Engineer: The target is the endonuclease domain of the replication-associated protein (Rep) of Mungbean yellow mosaic virus.

Target sequence: AINAKNYFLTYPRCPLTKEDVLEQLLALSTPVNKKFIRVCRELHEDGEPHLHVLLQFEGKLQTKNERFFDLVSPTRSTHYHPNIQAAKSASDVKSYMDKDGDVLDHGSF

Starting nanobody, numbered sequentially along the chain: QLQLVESGGGLVQAGGSMRLSCAASRNIASILVGWHRQAPGKQRELVAKIYRGYTAYADSVKGRFTISRDNTKNTVYLQMNSLKVEDTAVYYCAANDYGDDWEYWGQGTQVTVSS

Structure prediction before any mutation:
Amino acid sequence: AINAKNYFLTYPRCPLTKEDVLEQLLALSTPVNKKFIRVCRELHEDGEPHLHVLLQFEGKLQTKNERFFDLVSPTRSTHYHPNIQAAKSASDVKSYMDKDGDVLDHGSF
Amino acid sequence: QLQLVESGGGLVQAGGSMRLSCAASRNIASILVGWHRQAPGKQRELVAKIYRGYTAYADSVKGRFTISRDNTKNTVYLQMNSLKVEDTAVYYCAANDYGDDWEYWGQGTQVTVSS
Repeated sequence: AINAKNYFLTYPRCPLTKEDVLEQLLALSTPVNKKFIRVCRELHEDGEPHLHVLLQFEGKLQTKNERFFDLVSPTRSTHYHPNIQAAKSASDVKSYMDKDGDVLDHGSF
Repeated sequence: QLQLVESGGGLVQAGGSMRLSCAASRNIASILVGWHRQAPGKQRELVAKIYRGYTAYADSVKGRFTISRDNTKNTVYLQMNSLKVEDTAVYYCAANDYGDDWEYWGQGTQVTVSS
């Protein structure tokens, strides 16, 4: 289980658009309010798209369910499962994501 | 396993409304559920889906159909407004709990829209 205010999520080989990801994360009911979301799309060395998310909450969120941040295809029955990490420094993660320039933000950091 | 039972279908005049229900045999709060339909001579198509708070719709029904869920009753609804003759089909409830595709299907309920 992770108990953190800031989460870094990595969805490998995930074809969703940044907008699809943001919509689903905003629709996810969480016991602590979401403060800031940054979604970044990046092509991996093998040409497969990866999605990275910085998700900041107003307070600490404890996650026990490994599928808590899973997303779905808008048109098919497919689920996308992320690697979930607590972000030690949200500002360092946010700055790292700026390097690619392909980002979508929601809320206030 | 998971059993799904649809109800609420029938005959309705064009422009009318109808609500379909899909009762599940167990909790479906974290399960992907979709309504599909199959018109005579046509392929089955996904009409609407719900996954937790997320919903998505086929273009042909956007603005007219609404999918919702009542987790206390393990039931998913499809509210169909402004019905058209083209909406005539057998409507199926389906669910996927991390299978390769839609794993569980109901038997279907007929919706007939008359002009």

Analyst: Every structure and outcome here is predicted, and none is measured.

Engineer: True or false: tyrosine in place of the binder's Lys49 would favor binding, relative to the starting design.

Analyst: False; it is predicted to disfavor binding. Lys49, in CDR2, hydrogen-bonds to the backbone of a target loop at Ser73, Pro74 and Arg76. Tyrosine keeps the bonds to Ser73 and Pro74 but loses the one to Arg76, along with contact with target Thr75. A flexible, positively charged side chain probably suits these backbone carbonyls better than a rigid phenol does.

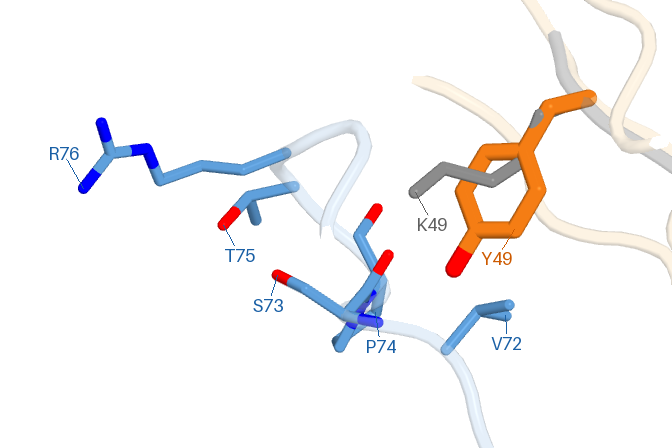
Tyrosine (orange) in place of binder Lys49 (gray), with target residues Val72 through Arg76 (blue). Throughout, dashed lines are the polar contacts of just the one model drawn; the text goes by what most predictions agree on, which may be fewer bonds.

Engineer: Would isoleucine in place of binder Asn96 be preferred over the starting design?

Analyst: No, the start is predicted to bind far better. Asn96, in CDR3, rests against target Ser77 and hydrogen-bonds to its backbone. Isoleucine's side chain cannot make that bond, and its greasy bulk may fit this polar spot poorly. That is only an inference, as the variant has no reliable placement on the target.

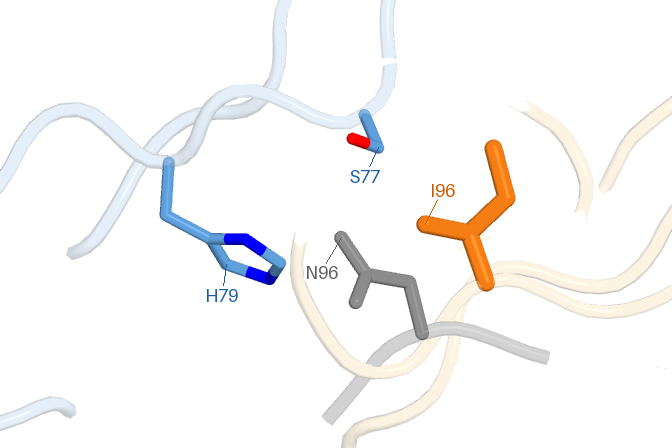
Isoleucine in place of binder Asn96, with target Ser77 and His79.

Engineer: Rate this pair of binder mutations: alanine in place of Ile31 and threonine in place of Asn96.

Analyst: Harmful, most likely, by the prediction. Position 31, in CDR1, has no consistent target contact with either side chain. Thr96 gives up the bond to target Ser77 and only grazes Ser77 and His79. Neighboring CDR3 residues find new hydrogen bonds, but binder Lys49 and Tyr98 lose theirs to target Pro74 and Asp70, respectively. This step alone cannot assign the blame.

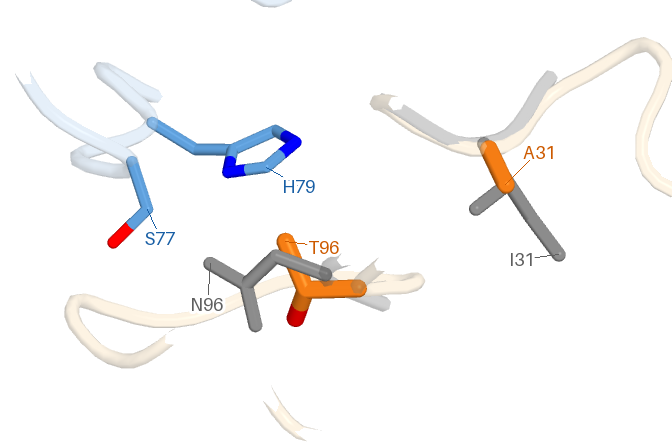
Alanine in place of binder Ile31 and threonine in place of Asn96, with target Ser77 and His79.

Engineer: Tag threonine in place of Asn96, on its own, as better, worse or tie.

Analyst: A predicted tie, so the start remains the current lead. The bond from position 96 disappears again, but binder Asp100 gains hydrogen bonds to target Ser77 and Thr78, which may compensate. This points to Ala31 as the liability in the previous pair, perhaps because Ile31 supports the shape of the binder's loop.

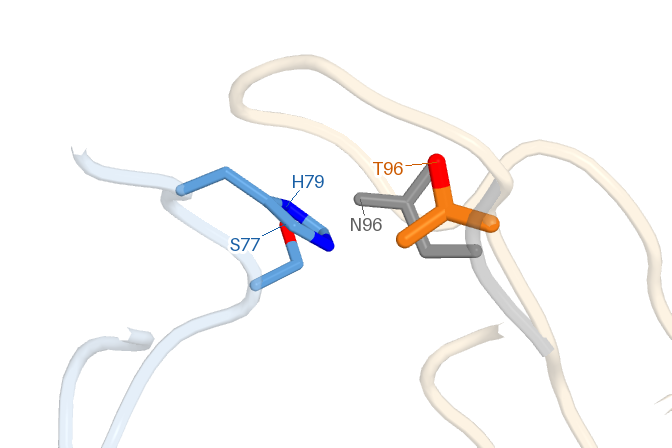
Threonine in place of binder Asn96, with target Ser77 and His79.

Engineer: Label this variant as gain, loss or neutral: aspartate in place of binder Ser30, with phenylalanine in place of Tyr51.

Analyst: A predicted loss. In CDR1, Ser30 has no lasting target contact, and Asp30 just brushes target Asn65. In CDR2, Phe51 lies against target Val72 and His79 as the tyrosine does. Binder Lys49 loses its bond to target Pro74, but these small changes don't clearly explain the result.

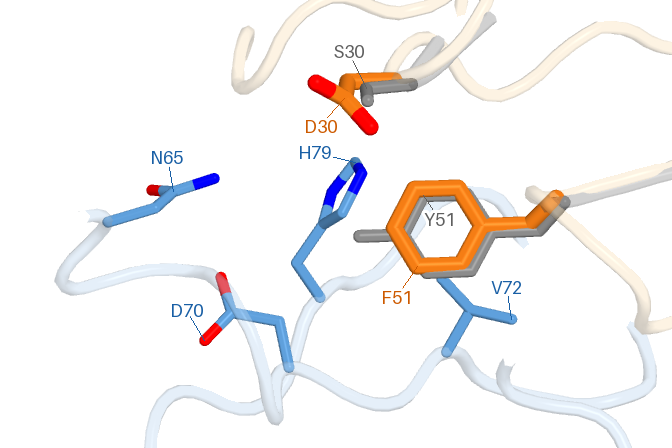
Aspartate in place of binder Ser30 and phenylalanine in place of Tyr51, with target Asn65, Asp70, Val72 and His79.

Engineer: Will valine in place of Ala56 let the binder engage the target more strongly?

Analyst: No, about as strongly, as modelled, so alanine stays. Either side chain at this CDR2 position only skims target Pro74, and valine's extra methyl groups seem to bury little more surface.

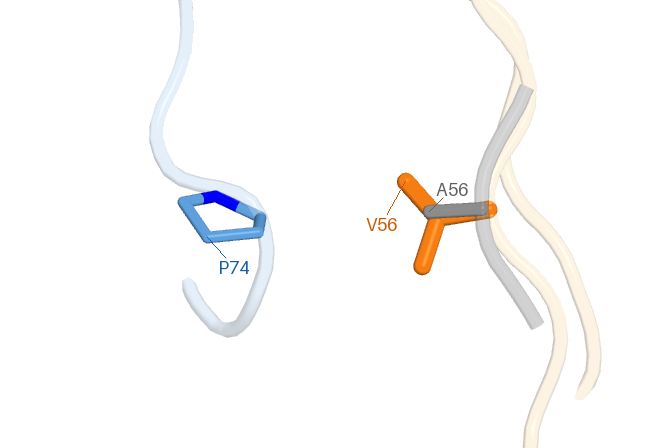
Valine in place of binder Ala56, with target Pro74.

Engineer: True or false: histidine in place of binder Leu32, with tryptophan in place of Tyr98, would favor binding.

Analyst: False; the pair is expected to weaken it. His32, in CDR1, keeps leucine's contacts with target Ser77 and His79, reaches Val72 and bonds to the Ser77 backbone. Trp98, in CDR3, stays on target Arg67 but trades Asp70 and His79 for His81, giving up tyrosine's hydrogen bond to Asp70. Binder Lys49 and Asp101 also lose bonds. Added contacts need not improve a design, though neither mutation is isolated here.

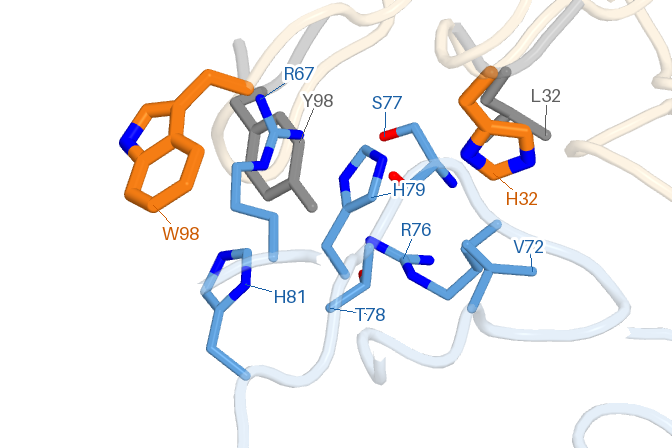
Histidine in place of binder Leu32 and tryptophan in place of Tyr98, with target residues including Arg67, Val72, Ser77, His79 and His81.

Engineer: Would aspartate in place of binder Leu32, with phenylalanine in place of Tyr51, be preferred over the current lead?

Analyst: Yes, it is predicted to bind better, and both mutations carry forward. Where leucine presses against target Ser77 and His79, Asp32 makes light contact with those residues, Val72 and Arg76. A carboxylate may suit the polar surroundings and nearby positive charge. Phe51 keeps the ring's contacts with target Val72 and His79. Binder Tyr54 and Ala56 settle onto target Pro74, although the hydrogen bonds to Pro74 and Asp70 go. Phe51 also appears in a losing pair, which hints at Asp32 as the helpful change without establishing it.

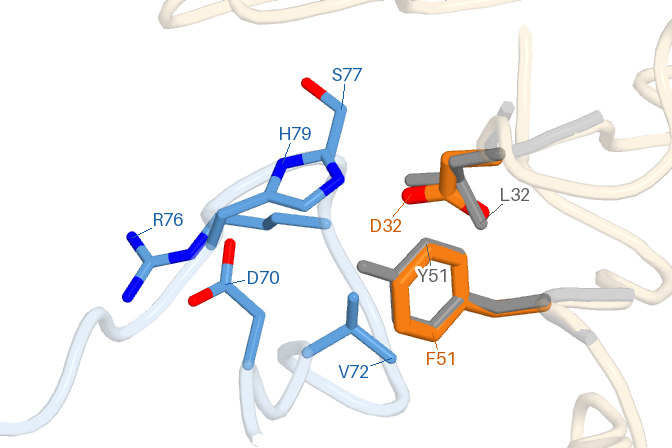
Aspartate in place of binder Leu32 and phenylalanine in place of Tyr51, with target Asp70, Val72, Arg76, Ser77 and His79.

Engineer: Rate threonine in place of binder Asn96 on this new lead.

Analyst: Most likely beneficial, the prediction says, and it joins the current lead. Thr96 surrenders asparagine's hydrogen bonds to target Ser77 and only brushes Ser77 and His79, but binder Asp32 now hydrogen-bonds to His79. Leucine's side chain could not do that, which may be why the same mutation merely ties in the starting design.

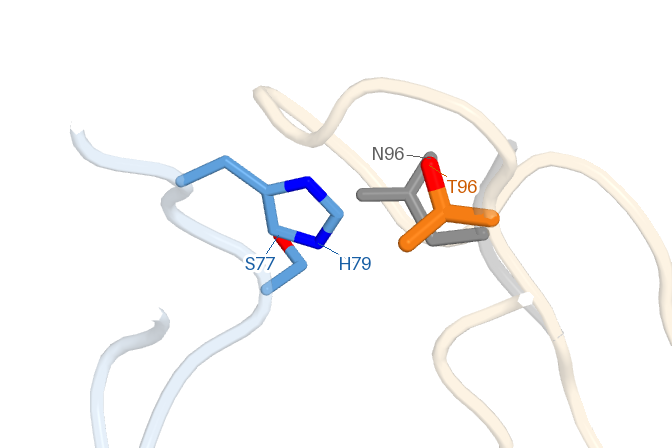
Threonine in place of binder Asn96, with target Ser77 and His79.

Engineer: Better, worse or tie: isoleucine in place of binder Lys49?

Analyst: Predicted to be far worse. In the current lead, Lys49 lies along target Pro74 and bonds to the backbone of Ser73 and Arg76. With isoleucine, no trustworthy complex emerges. A shorter hydrocarbon side chain cannot donate those bonds, which probably anchor the loop.

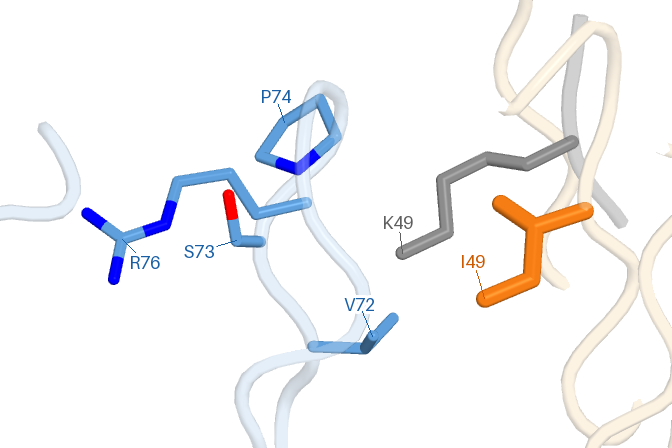
Isoleucine in place of binder Lys49, with target Val72, Ser73, Pro74 and Arg76.

Engineer: Is glutamate in place of binder Lys49 a gain, a loss or neutral?

Analyst: A large predicted loss, again without a dependable bound arrangement. Glutamate is long and polar, but it offers acceptors and negative charge to carbonyls that need a donor. All the replacements tried here fit a preference for lysine's ammonium group, with tyrosine, which can still donate, faring least badly.

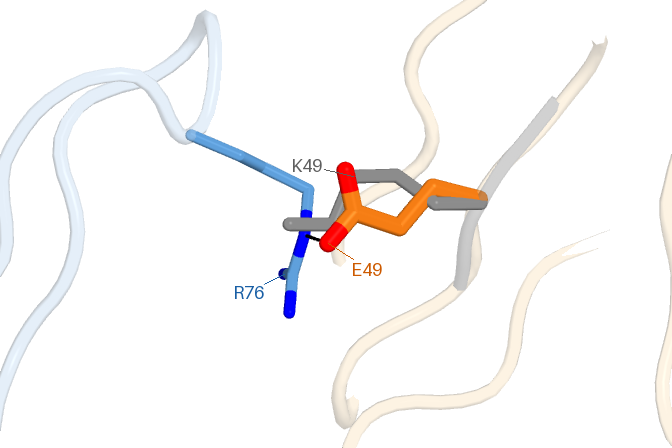
Glutamate in place of binder Lys49, with target Arg76 and the old binder overlaid on the new pose.

Engineer: Will aspartate in place of Ser30, by itself, let the binder engage more strongly?

Analyst: Yes, more strongly in the prediction, and it is kept. Neither residue holds a steady contact with the target, and the rest of the interface is unchanged, so contacts don't explain the gain. Longer-range electrostatics or an effect on CDR1 shape are possibilities.

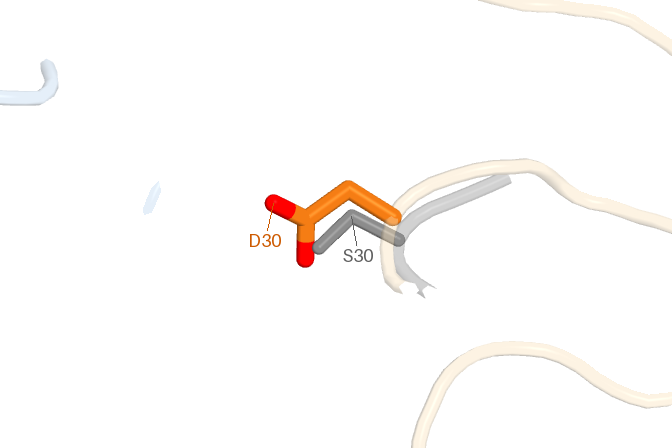
Aspartate in place of binder Ser30, with no target residue near enough to be drawn.

Engineer: True or false: methionine in place of binder Ala56 would favor binding, relative to the current lead.

Analyst: False; it is predicted to disfavor binding heavily. Ala56 now sits against target Pro74, and the methionine variant cannot be placed with confidence. A long side chain may crowd the loop. The earlier tie with valine involves a smaller residue and a looser contact.

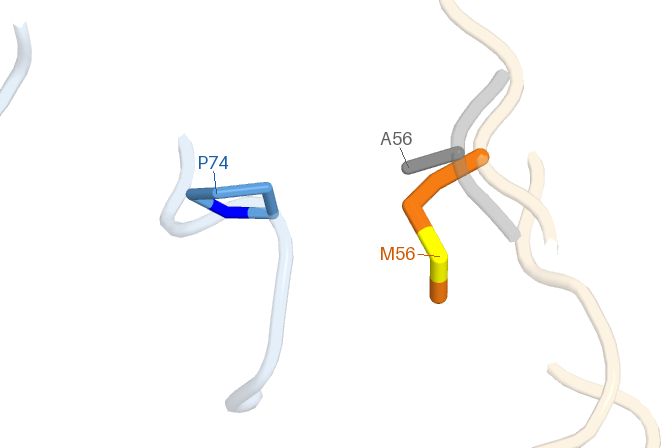
Methionine in place of binder Ala56, with target Pro74.

Engineer: Would phenylalanine in place of binder Tyr98 be preferred?

Analyst: No, the current lead is expected to bind better. Tyr98 leans on target Arg67, whereas Phe98, lacking the hydroxyl, only grazes Arg67 and His79. Binder Arg52 also loses its bond to the Arg67 backbone. A new backbone bond between binder Gly99 and target Thr78 apparently does not make up the difference.

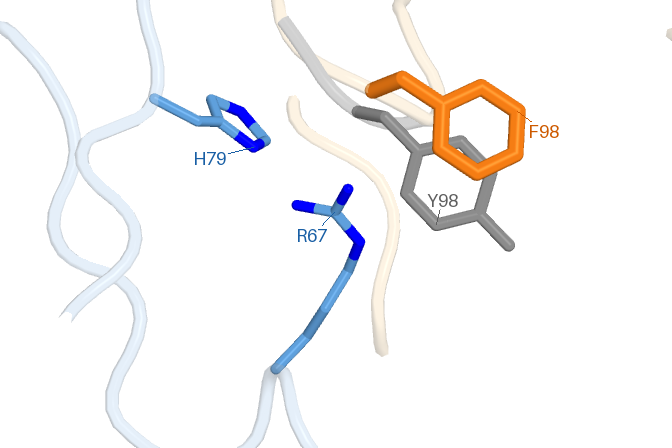
Phenylalanine in place of binder Tyr98, with target Arg67 and His79.

Engineer: Rate threonine in place of binder Tyr98.

Analyst: Most likely neutral, as computed, so tyrosine stays. Thr98 leaves target Arg67 and makes only faint contact with His79, while binder Gly99 gains a backbone bond to His79. Binder Arg52 loses the same bond as in the previous step, so weaker contact with Arg67 cannot alone explain phenylalanine's result. Tyrosine and threonine share a hydroxyl, and polarity may matter more here than a ring.

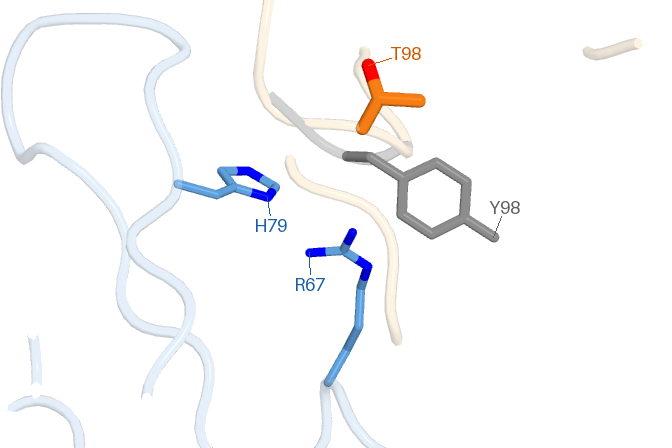
Threonine in place of binder Tyr98, with target Arg67 and His79.

Engineer: Which design is best overall?

Analyst: The one with aspartate in place of both Ser30 and Leu32, phenylalanine in place of Tyr51 and threonine in place of Asn96. It is predicted to bind far better than the start, with a confidently modelled interface.

Final sequence: QLQLVESGGGLVQAGGSMRLSCAASRNIADIDVGWHRQAPGKQRELVAKIFRGYTAYADSVKGRFTISRDNTKNTVYLQMNSLKVEDTAVYYCAATDYGDDWEYWGQGTQVTVSS

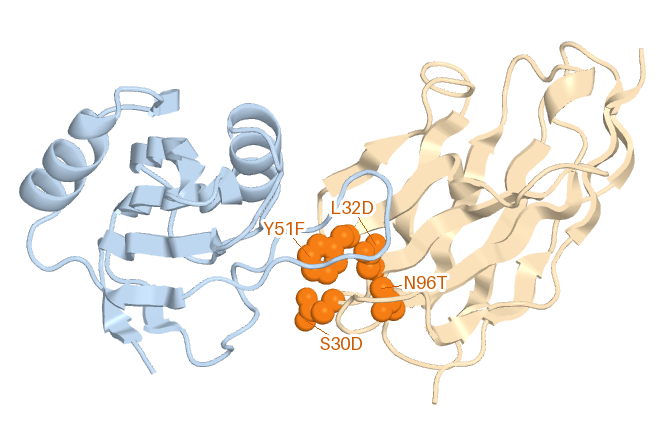
The whole final complex, with the target pale blue, the binder pale orange and the side chains that differ from the start as orange spheres.

Engineer: What does this target want from a binder?

Analyst: The predictions favor hydrogen-bond donors facing its loop backbone. Binder Lys49 serves target Ser73 and Arg76, and binder Arg52, never varied here, serves Arg67 and Phe68. The binder's aromatic Phe51 and Tyr54 cover target Val72, with Tyr54 also reaching the helix at Glu23 and Gln24. Binder Leu46 meets target Thr75, while Trp102 and the backbone of Asp100 and Asp101 hold target Ser77.

Near target His79, the predictions favor aspartate at binder position 32 together with threonine at 96. They also favor aspartate at 30, a small residue at 56 and a hydroxyl-bearing one at 98. They argue against replacing Lys49, against methionine at 56, isoleucine at 96 and phenylalanine at 98, and probably against trimming Ile31 to alanine.